Scientist: The target is an ABM domain-containing protein from Pseudomonadota: MTDETVCIYHLTLDPANFETFEELVGRIVSATRQEPGTLSYEYSVNADQTAAHIVERYRTPDLLGHLKDTFAPFAERFLELVTIEQLFVYGSTTPEIRATLDGFGAIYMTLFDGFTR

The starting nanobody, numbered sequentially along its chain, is: DVQLVESGGGLVQAGGSLRLSCAASGFTFSYHGMYWGRQAPGKGREWVSGILGTVGIKAYASSVKGRFTISRDNAKNTLYLQMNNLKPEDTALYYCAKPPKGTPFLTTNPGDAYWGQGTQVTVSS

Backbone model:
């Protein structure tokens, strides 16, 4: 068992808002880069700029700190620009993590096969 | 059992302010997202604002953004809504809600939420 948590967010947005969203994400990524417990933090967008995905990997004990200390100051503006359609969660979780991520509609996936180097 | 009791409503002039409170019991308040909803006469329920438990991430309906502020005091098991610059269209029964486990606090109409009795807000022109 790794002490890591992966979150994959599926977002939708109005393409007219993409430039504003991109600027905001730049600030979020810059702040997030300072977190040693955030192992991967990537935003991707489709060709029409109508959907975006976030792929995140954390050391499990550091996930809530990212949300509380780093993301929360941006969260209100973020949620004005995008809709969270789905959140998929992989790996280790705690009761507090699950209580928090349930607020975003998290679906917890159970590993049944595979490996990580 | 889950109990939610709202207070702080009343009659106020347009442009005025009110602060609503919601006393919660019967569950671990700090672990659950909460929201405020409202129902104007003859209309369906409308989601107004939501807040996560321990991390405090907030969201607002576009109709109230910049005027309303949601907050919570986890030590007192209390949810708040500060309503500023009130308009006649804000007239409604305001209620706090606990969404079902695994349901987003951002949902506009969670069918199985626990609801309080509500507190009436009336904004005169």
């Amino acid at each position: 068992m790794t002490d890591e948590t992966v979150c994959i967010y599926h977002l939708t947005l109005d393409p007219a808002n993409f430039e504003t969203f991109e600027e905001l994400v730049g600030r979020i990524v810059s702040a997030t880069r300072q977190e040693p417990g955030t192992l991967s933090y990537e935003y991707s967008v489709n060709a029409d700029q109508t959907a975006a995905h976030i792929v995140e990997r954390y050391r499990t004990p550091d996930l809530l700190g990212h949300l509380k200390d780093t993301f929360a100051p941006f969260a209100e503006r973020f949620l004005e620009l995008v809709t969270i359609e789905q959140l998929f969660v992989y790996g280790s979780t705690t009761p507090e993590i699950r209580a928090t991520l349930d607020g975003f509609g998290a679906i917890y996936m159970t590993l049944f096969d595979g490996f990580t180097r | 059992d889950v109990q939610l009791v709202e207070s702080g409503g009343g009659l106020v002039q347009a442009g005025g302010s009110l602060r609503l409170s919601c006393a919660a019991s019967g569950f671990t308040f700090s672990y659950h997202g909460m929201y405020w909803g409202r129902q104007a006469p003859g209309k369906g329920r409308e989601w107004v604002s939501g807040i996560l438990g321990t991390v405090g991430i907030k969201a607002y309906a576009s109709s109230v953004k910049g005027r309303f502020t949601i907050s919570r005091d986890n030590a007192k098991n209390t949810l708040y809504l500060q309503m500023n610059n009130l308009k006649p269209e804000d007239t409604a029964l305001y209620y706090c809600a606990k969404p079902p486990k695994g349901t987003p606090f951002l949902t506009t109409n969670p069918g199985d939420a626990y609801w309080g009795q509500g507190t009436q807000v009336t904004v005169s022109s």

Colleague: Every structure and binding verdict here is a prediction drawn from a modeled interface, not a measurement.

Scientist: What does the first trial, V55→L in the binder's CDR2, do?

Colleague: It gives a far poorer predicted binder. Valine rests against target L67, K68 and T100, whereas the leucine variant cannot be placed reliably on the target. The longer side chain may not fit between these helical residues, and valine stays.

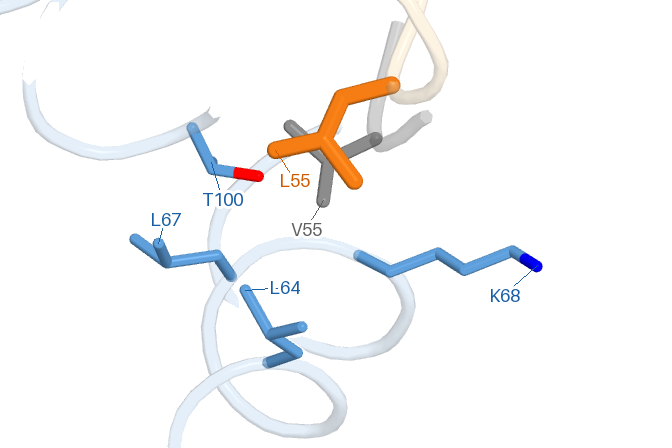
V55→L with target L64, L67, K68 and T100, showing the old side chain in gray, the new in orange and the target's residues in blue. In every panel, a dashed line is a polar contact in that particular model; the text counts only contacts that most of the models share.

Scientist: And next door, T54→I?

Colleague: The calculation favors it, so it enters the parent sequence. Threonine hydrogen-bonds to target E96 and T100. Isoleucine gives up those bonds but still lies against E96, which binder Y31 now touches too. Nonpolar packing seems worth more here than the hydroxyl.

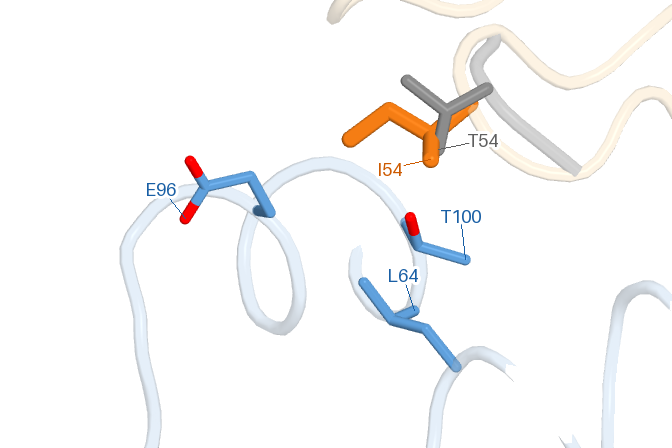
T54→I beside target L64, E96 and T100.

Scientist: How does L106→Q in CDR3 fare?

Colleague: It makes a better predicted binder and is carried forward. Leucine leans on target F104, while glutamine only grazes target L79. Binder F105 shifts its packing from target G103 to F104, and binder K58 meets target E76, so the benefit may be indirect.

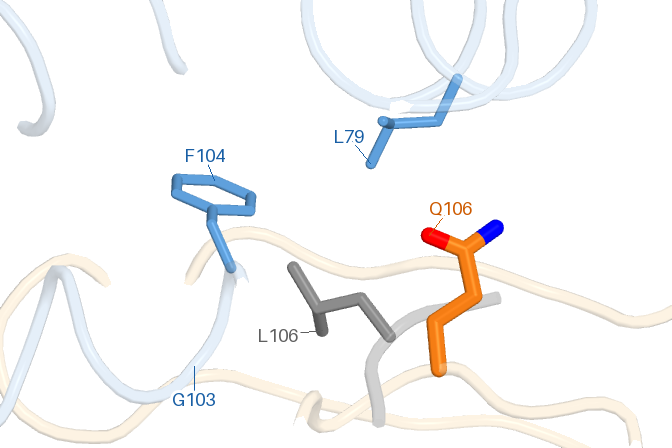
L106→Q near target L79, G103 and F104.

Scientist: What about F105→Y in the same loop?

Colleague: It is strongly disfavored. The backbone hydrogen bond to target G103 survives, but the ring packs against target G103 and F104 instead of L79 and F104. In this parent sequence, the added hydroxyl may be awkward beside the nonpolar L79.

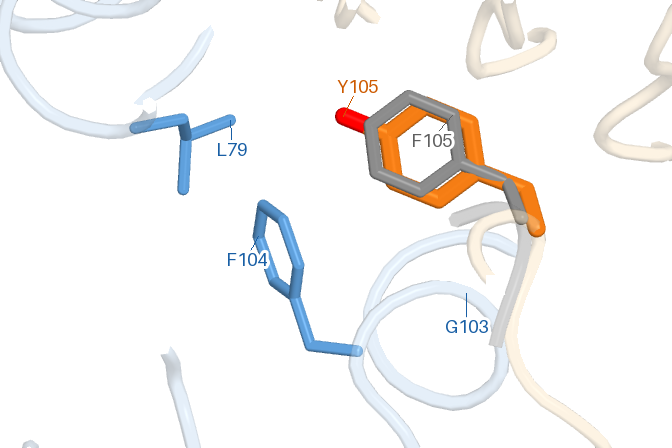
F105→Y with target L79, G103 and F104.

Scientist: Back in CDR2, what comes of V55→Y?

Colleague: A much poorer predicted binder. Of valine's target partners, tyrosine keeps L67 and loses K68 and T100. Binder P104 gains contact with target F104, but binder I54 and K58 leave target E96 and E76, respectively. The bulky ring probably displaces the loop.

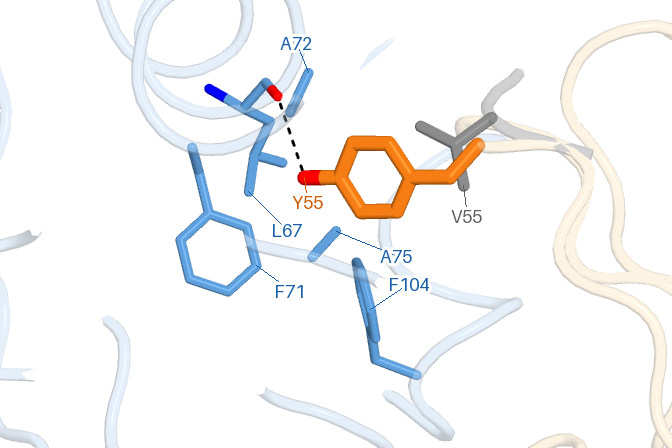
V55→Y, with the old binder laid onto the new pose, near target L67, F71, A72, A75 and F104.

Scientist: And I57→K, also in CDR2?

Colleague: The calculation heavily disfavors it. Isoleucine covers a nonpolar helical patch made of target F71, A72 and A75, and with lysine no dependable binding arrangement emerges. Burying a charge there is the likely cost.

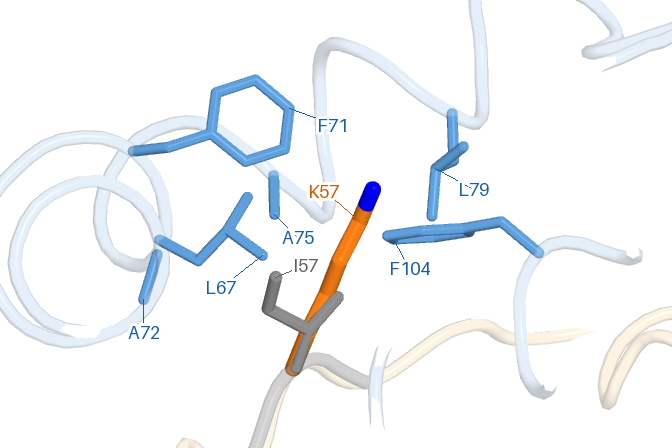
I57→K, with the variant laid onto the earlier design's pose, among target L67, F71, A72, A75, L79 and F104.

Scientist: What happens with G53→A in that loop?

Colleague: This mutation is favored and joins the parent sequence. Glycine has no lasting target contact, while alanine brushes target A99 and T100. Binder I54 also reaches A99, although binder V55 loses target L67 and binder K58 loses target E76. The methyl may fill a small gap or steady the loop.

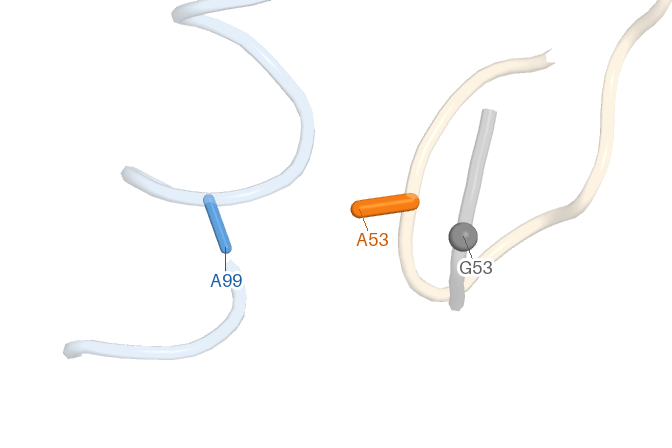
G53→A next to target A99.

Scientist: What if CDR3 gets its leucine back, Q106→L?

Colleague: That is a poorer predicted binder, so glutamine stays. Leucine contacts target L79 and F104, and binder T107 also reaches L79, but binder F105 slips from target F104 to G103. As in the earlier comparison, leucine may compete with that neighboring ring for F104.

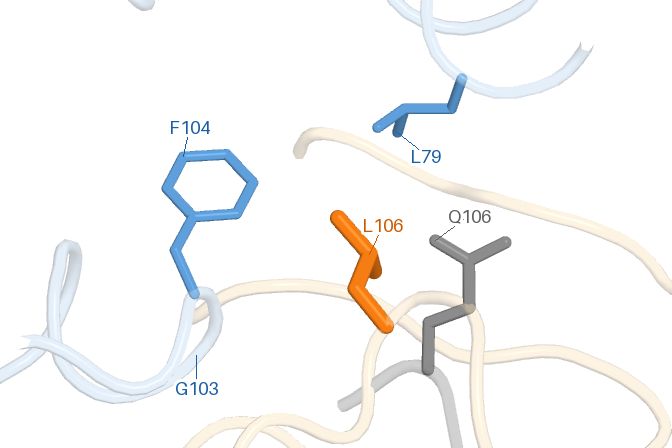
Q106→L beside target L79, G103 and F104.

Scientist: How about G33→A in CDR1?

Colleague: The calculation favors it, and it is kept. Alanine lightly touches target G103, where glycine makes no consistent contact, and the other contacts are unchanged. So faint a touch explains little, though alanine might also restrict the backbone usefully.

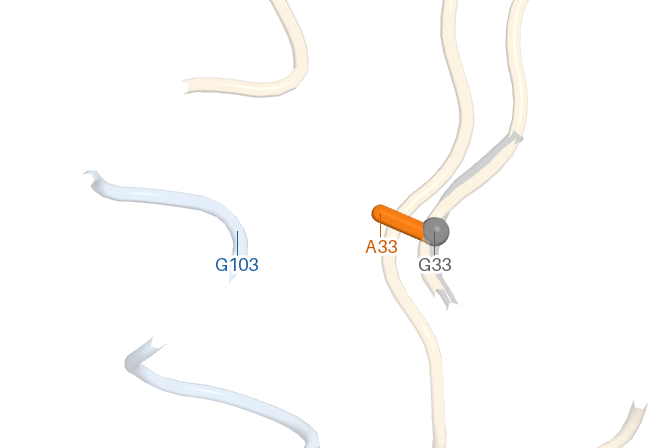
G33→A near target G103.

Scientist: What does P104→E do in CDR3?

Colleague: It yields a poorer predicted binder. Proline sits against target F104 and G105, where a helix gives way to a loop. Glutamate holds only F104, though binder V55 regains target L67. Proline's rigid ring probably helps shape CDR3 to this surface.

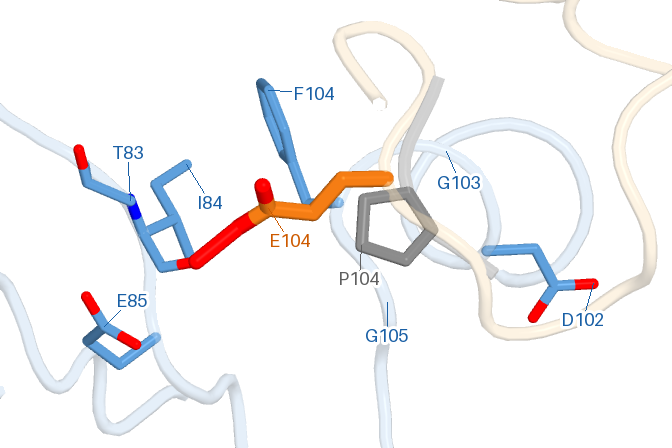
P104→E with target residues including D102, G103, F104 and G105.

Scientist: And F105→Y on the current parent sequence?

Colleague: This time it comes out about even, and phenylalanine stays. Tyrosine again loses target L79, keeping the contact with target F104 and the backbone bond to G103. The parent sequence now has alanines at 33 and 53, so context appears to matter, but the contacts don't explain the difference.

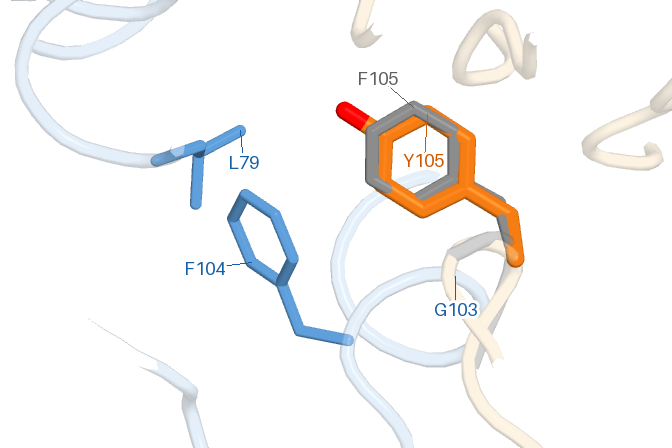
F105→Y alongside target L79, G103 and F104.

Scientist: What about F105→T at that position?

Colleague: It is a far poorer predicted binder. Threonine keeps the backbone bond and nestles against target G103, but loses the ring's contacts with target L79 and F104. Binder Q106 picks up target L79 and T83 and bonds to the backbone of V82, which apparently cannot replace aromatic packing.

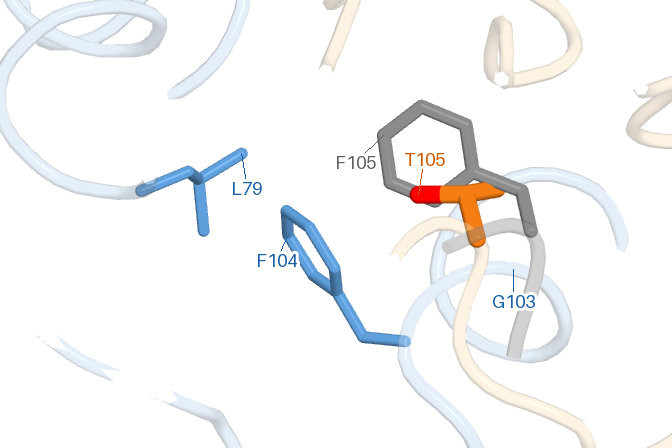
F105→T near target L79, G103 and F104.

Scientist: How does L52→A in CDR2 compare?

Colleague: It is disfavored. Leucine reaches target G103 and F104, whereas alanine makes no steady contact. Binder V55 regains target L67, and binder F105 trades target L79 for G103. Leucine's bulk may both cover the target and help position that ring.

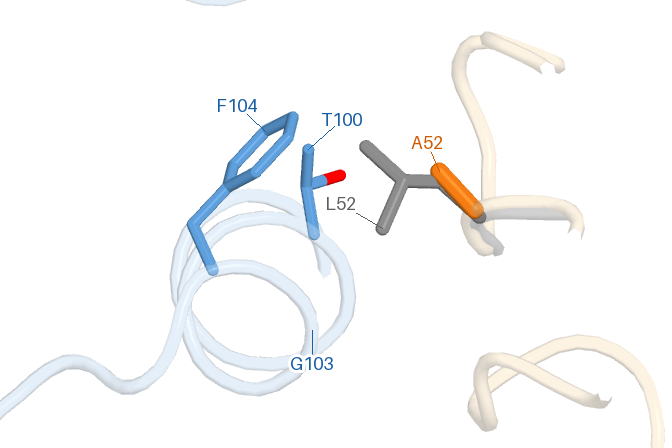
L52→A with target T100, G103 and F104.

Scientist: And G102→R in CDR3?

Colleague: Predicted binding is essentially unchanged, so glycine remains. It skims target D102 and G105, while arginine lies against target D102 and Y108. Binder P104 loses target F104, however, which may cancel any gain.

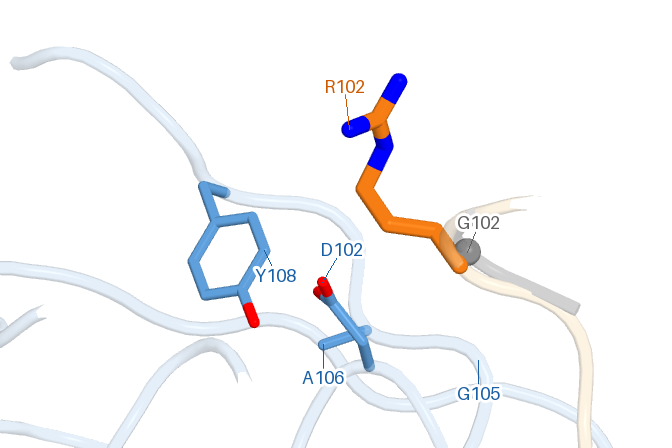
G102→R among target D102, G105, A106 and Y108.

Scientist: What is the outcome of A53→Y in CDR2?

Colleague: The calculation strongly disfavors it. In this parent sequence alanine sits against target A99, but tyrosine finds no stable partner. Binder I54 also loses A99 and binder Y31 loses target P95, although binder V55 recovers target L67. The ring is probably too large for the space.

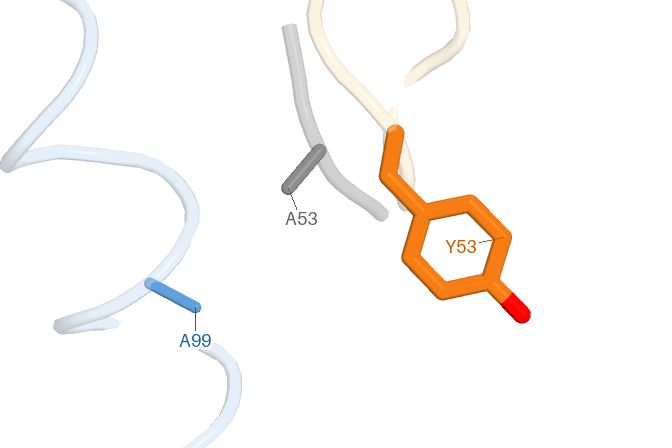
A53→Y beside target A99.

Scientist: Further along CDR2, what about A59→N?

Colleague: The result is a poorer predicted binder. Alanine scarcely reaches target L79, while asparagine presses against it. A polar amide on that nonpolar side chain may lose water without gaining a hydrogen bond in return.

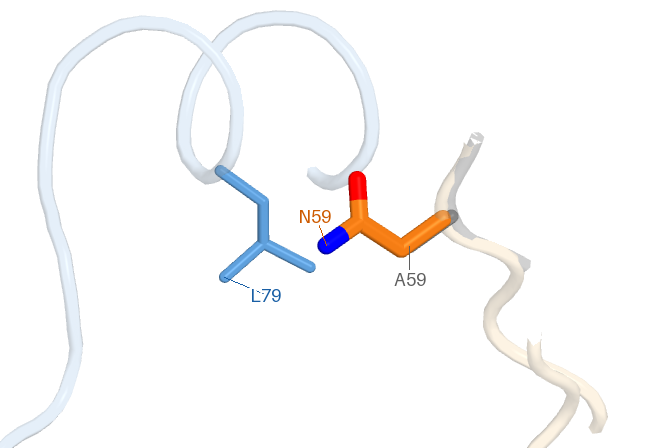
A59→N next to target L79.

Scientist: And A53→Q in the same loop?

Colleague: It is disfavored by a wide margin. Glutamine keeps the contact with target A99 and adds a hydrogen bond to its backbone, while binder K58 gains target E76. Yet binder Y31 loses target P95 and its hydrogen bond to E96, and framework Y60 leaves target E76. As with tyrosine, extra bulk seems to disturb the surrounding fit.

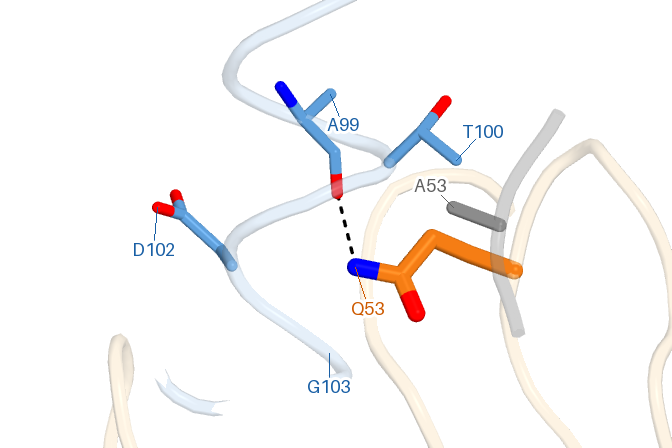
A53→Q with target A99, T100, D102 and G103.

Scientist: Which design ranks highest overall?

Colleague: The one carrying G33→A + G53→A + T54→I + L106→Q. It is a far better predicted binder than the start, with a confidently modeled interface. Its sequence is: DVQLVESGGGLVQAGGSLRLSCAASGFTFSYHAMYWGRQAPGKGREWVSGILAIVGIKAYASSVKGRFTISRDNAKNTLYLQMNNLKPEDTALYYCAKPPKGTPFQTTNPGDAYWGQGTQVTVSS

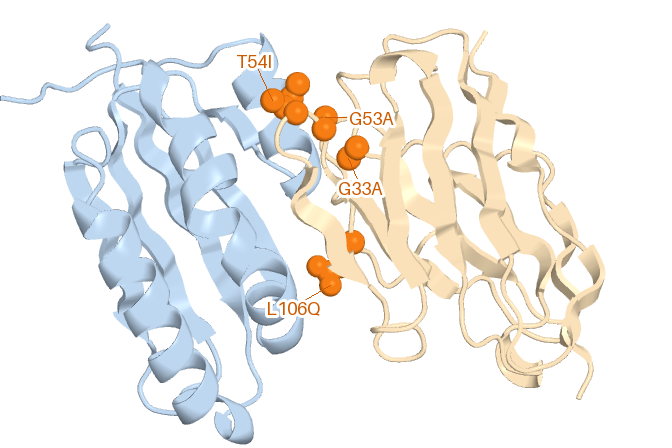
The whole final complex, with the target in pale blue, the binder in pale orange and the side chains that differ from the start as orange spheres.

Scientist: So what does this target want from a binder?

Colleague: The predictions favor a closely fitted, nonpolar CDR2 against the target's helices. That means binder L52 on target G103 and F104, a small alanine at 53 on A99, isoleucine at 54 on E96 and A99, a compact valine at 55 on K68 and T100, and isoleucine at 57 on F71, A72 and A75.

In CDR3, they favor proline at 104 and an aromatic ring at 105, where phenylalanine covers target L79 and F104 and bonds through its backbone to G103. Glutamine is preferred to leucine at binder 106, and alanine to glycine at 33 in CDR1. Binder Y31 hydrogen-bonds to target E96 and framework K65 forms a salt bridge with target E80, though no trial mutates either.

The calculation argues against enlarging binder 53 or 55, putting lysine at 57, asparagine at 59 or glutamate at 104, and shrinking 52 or 105. An added contact is no guarantee of better predicted binding, especially when neighboring residues lose theirs.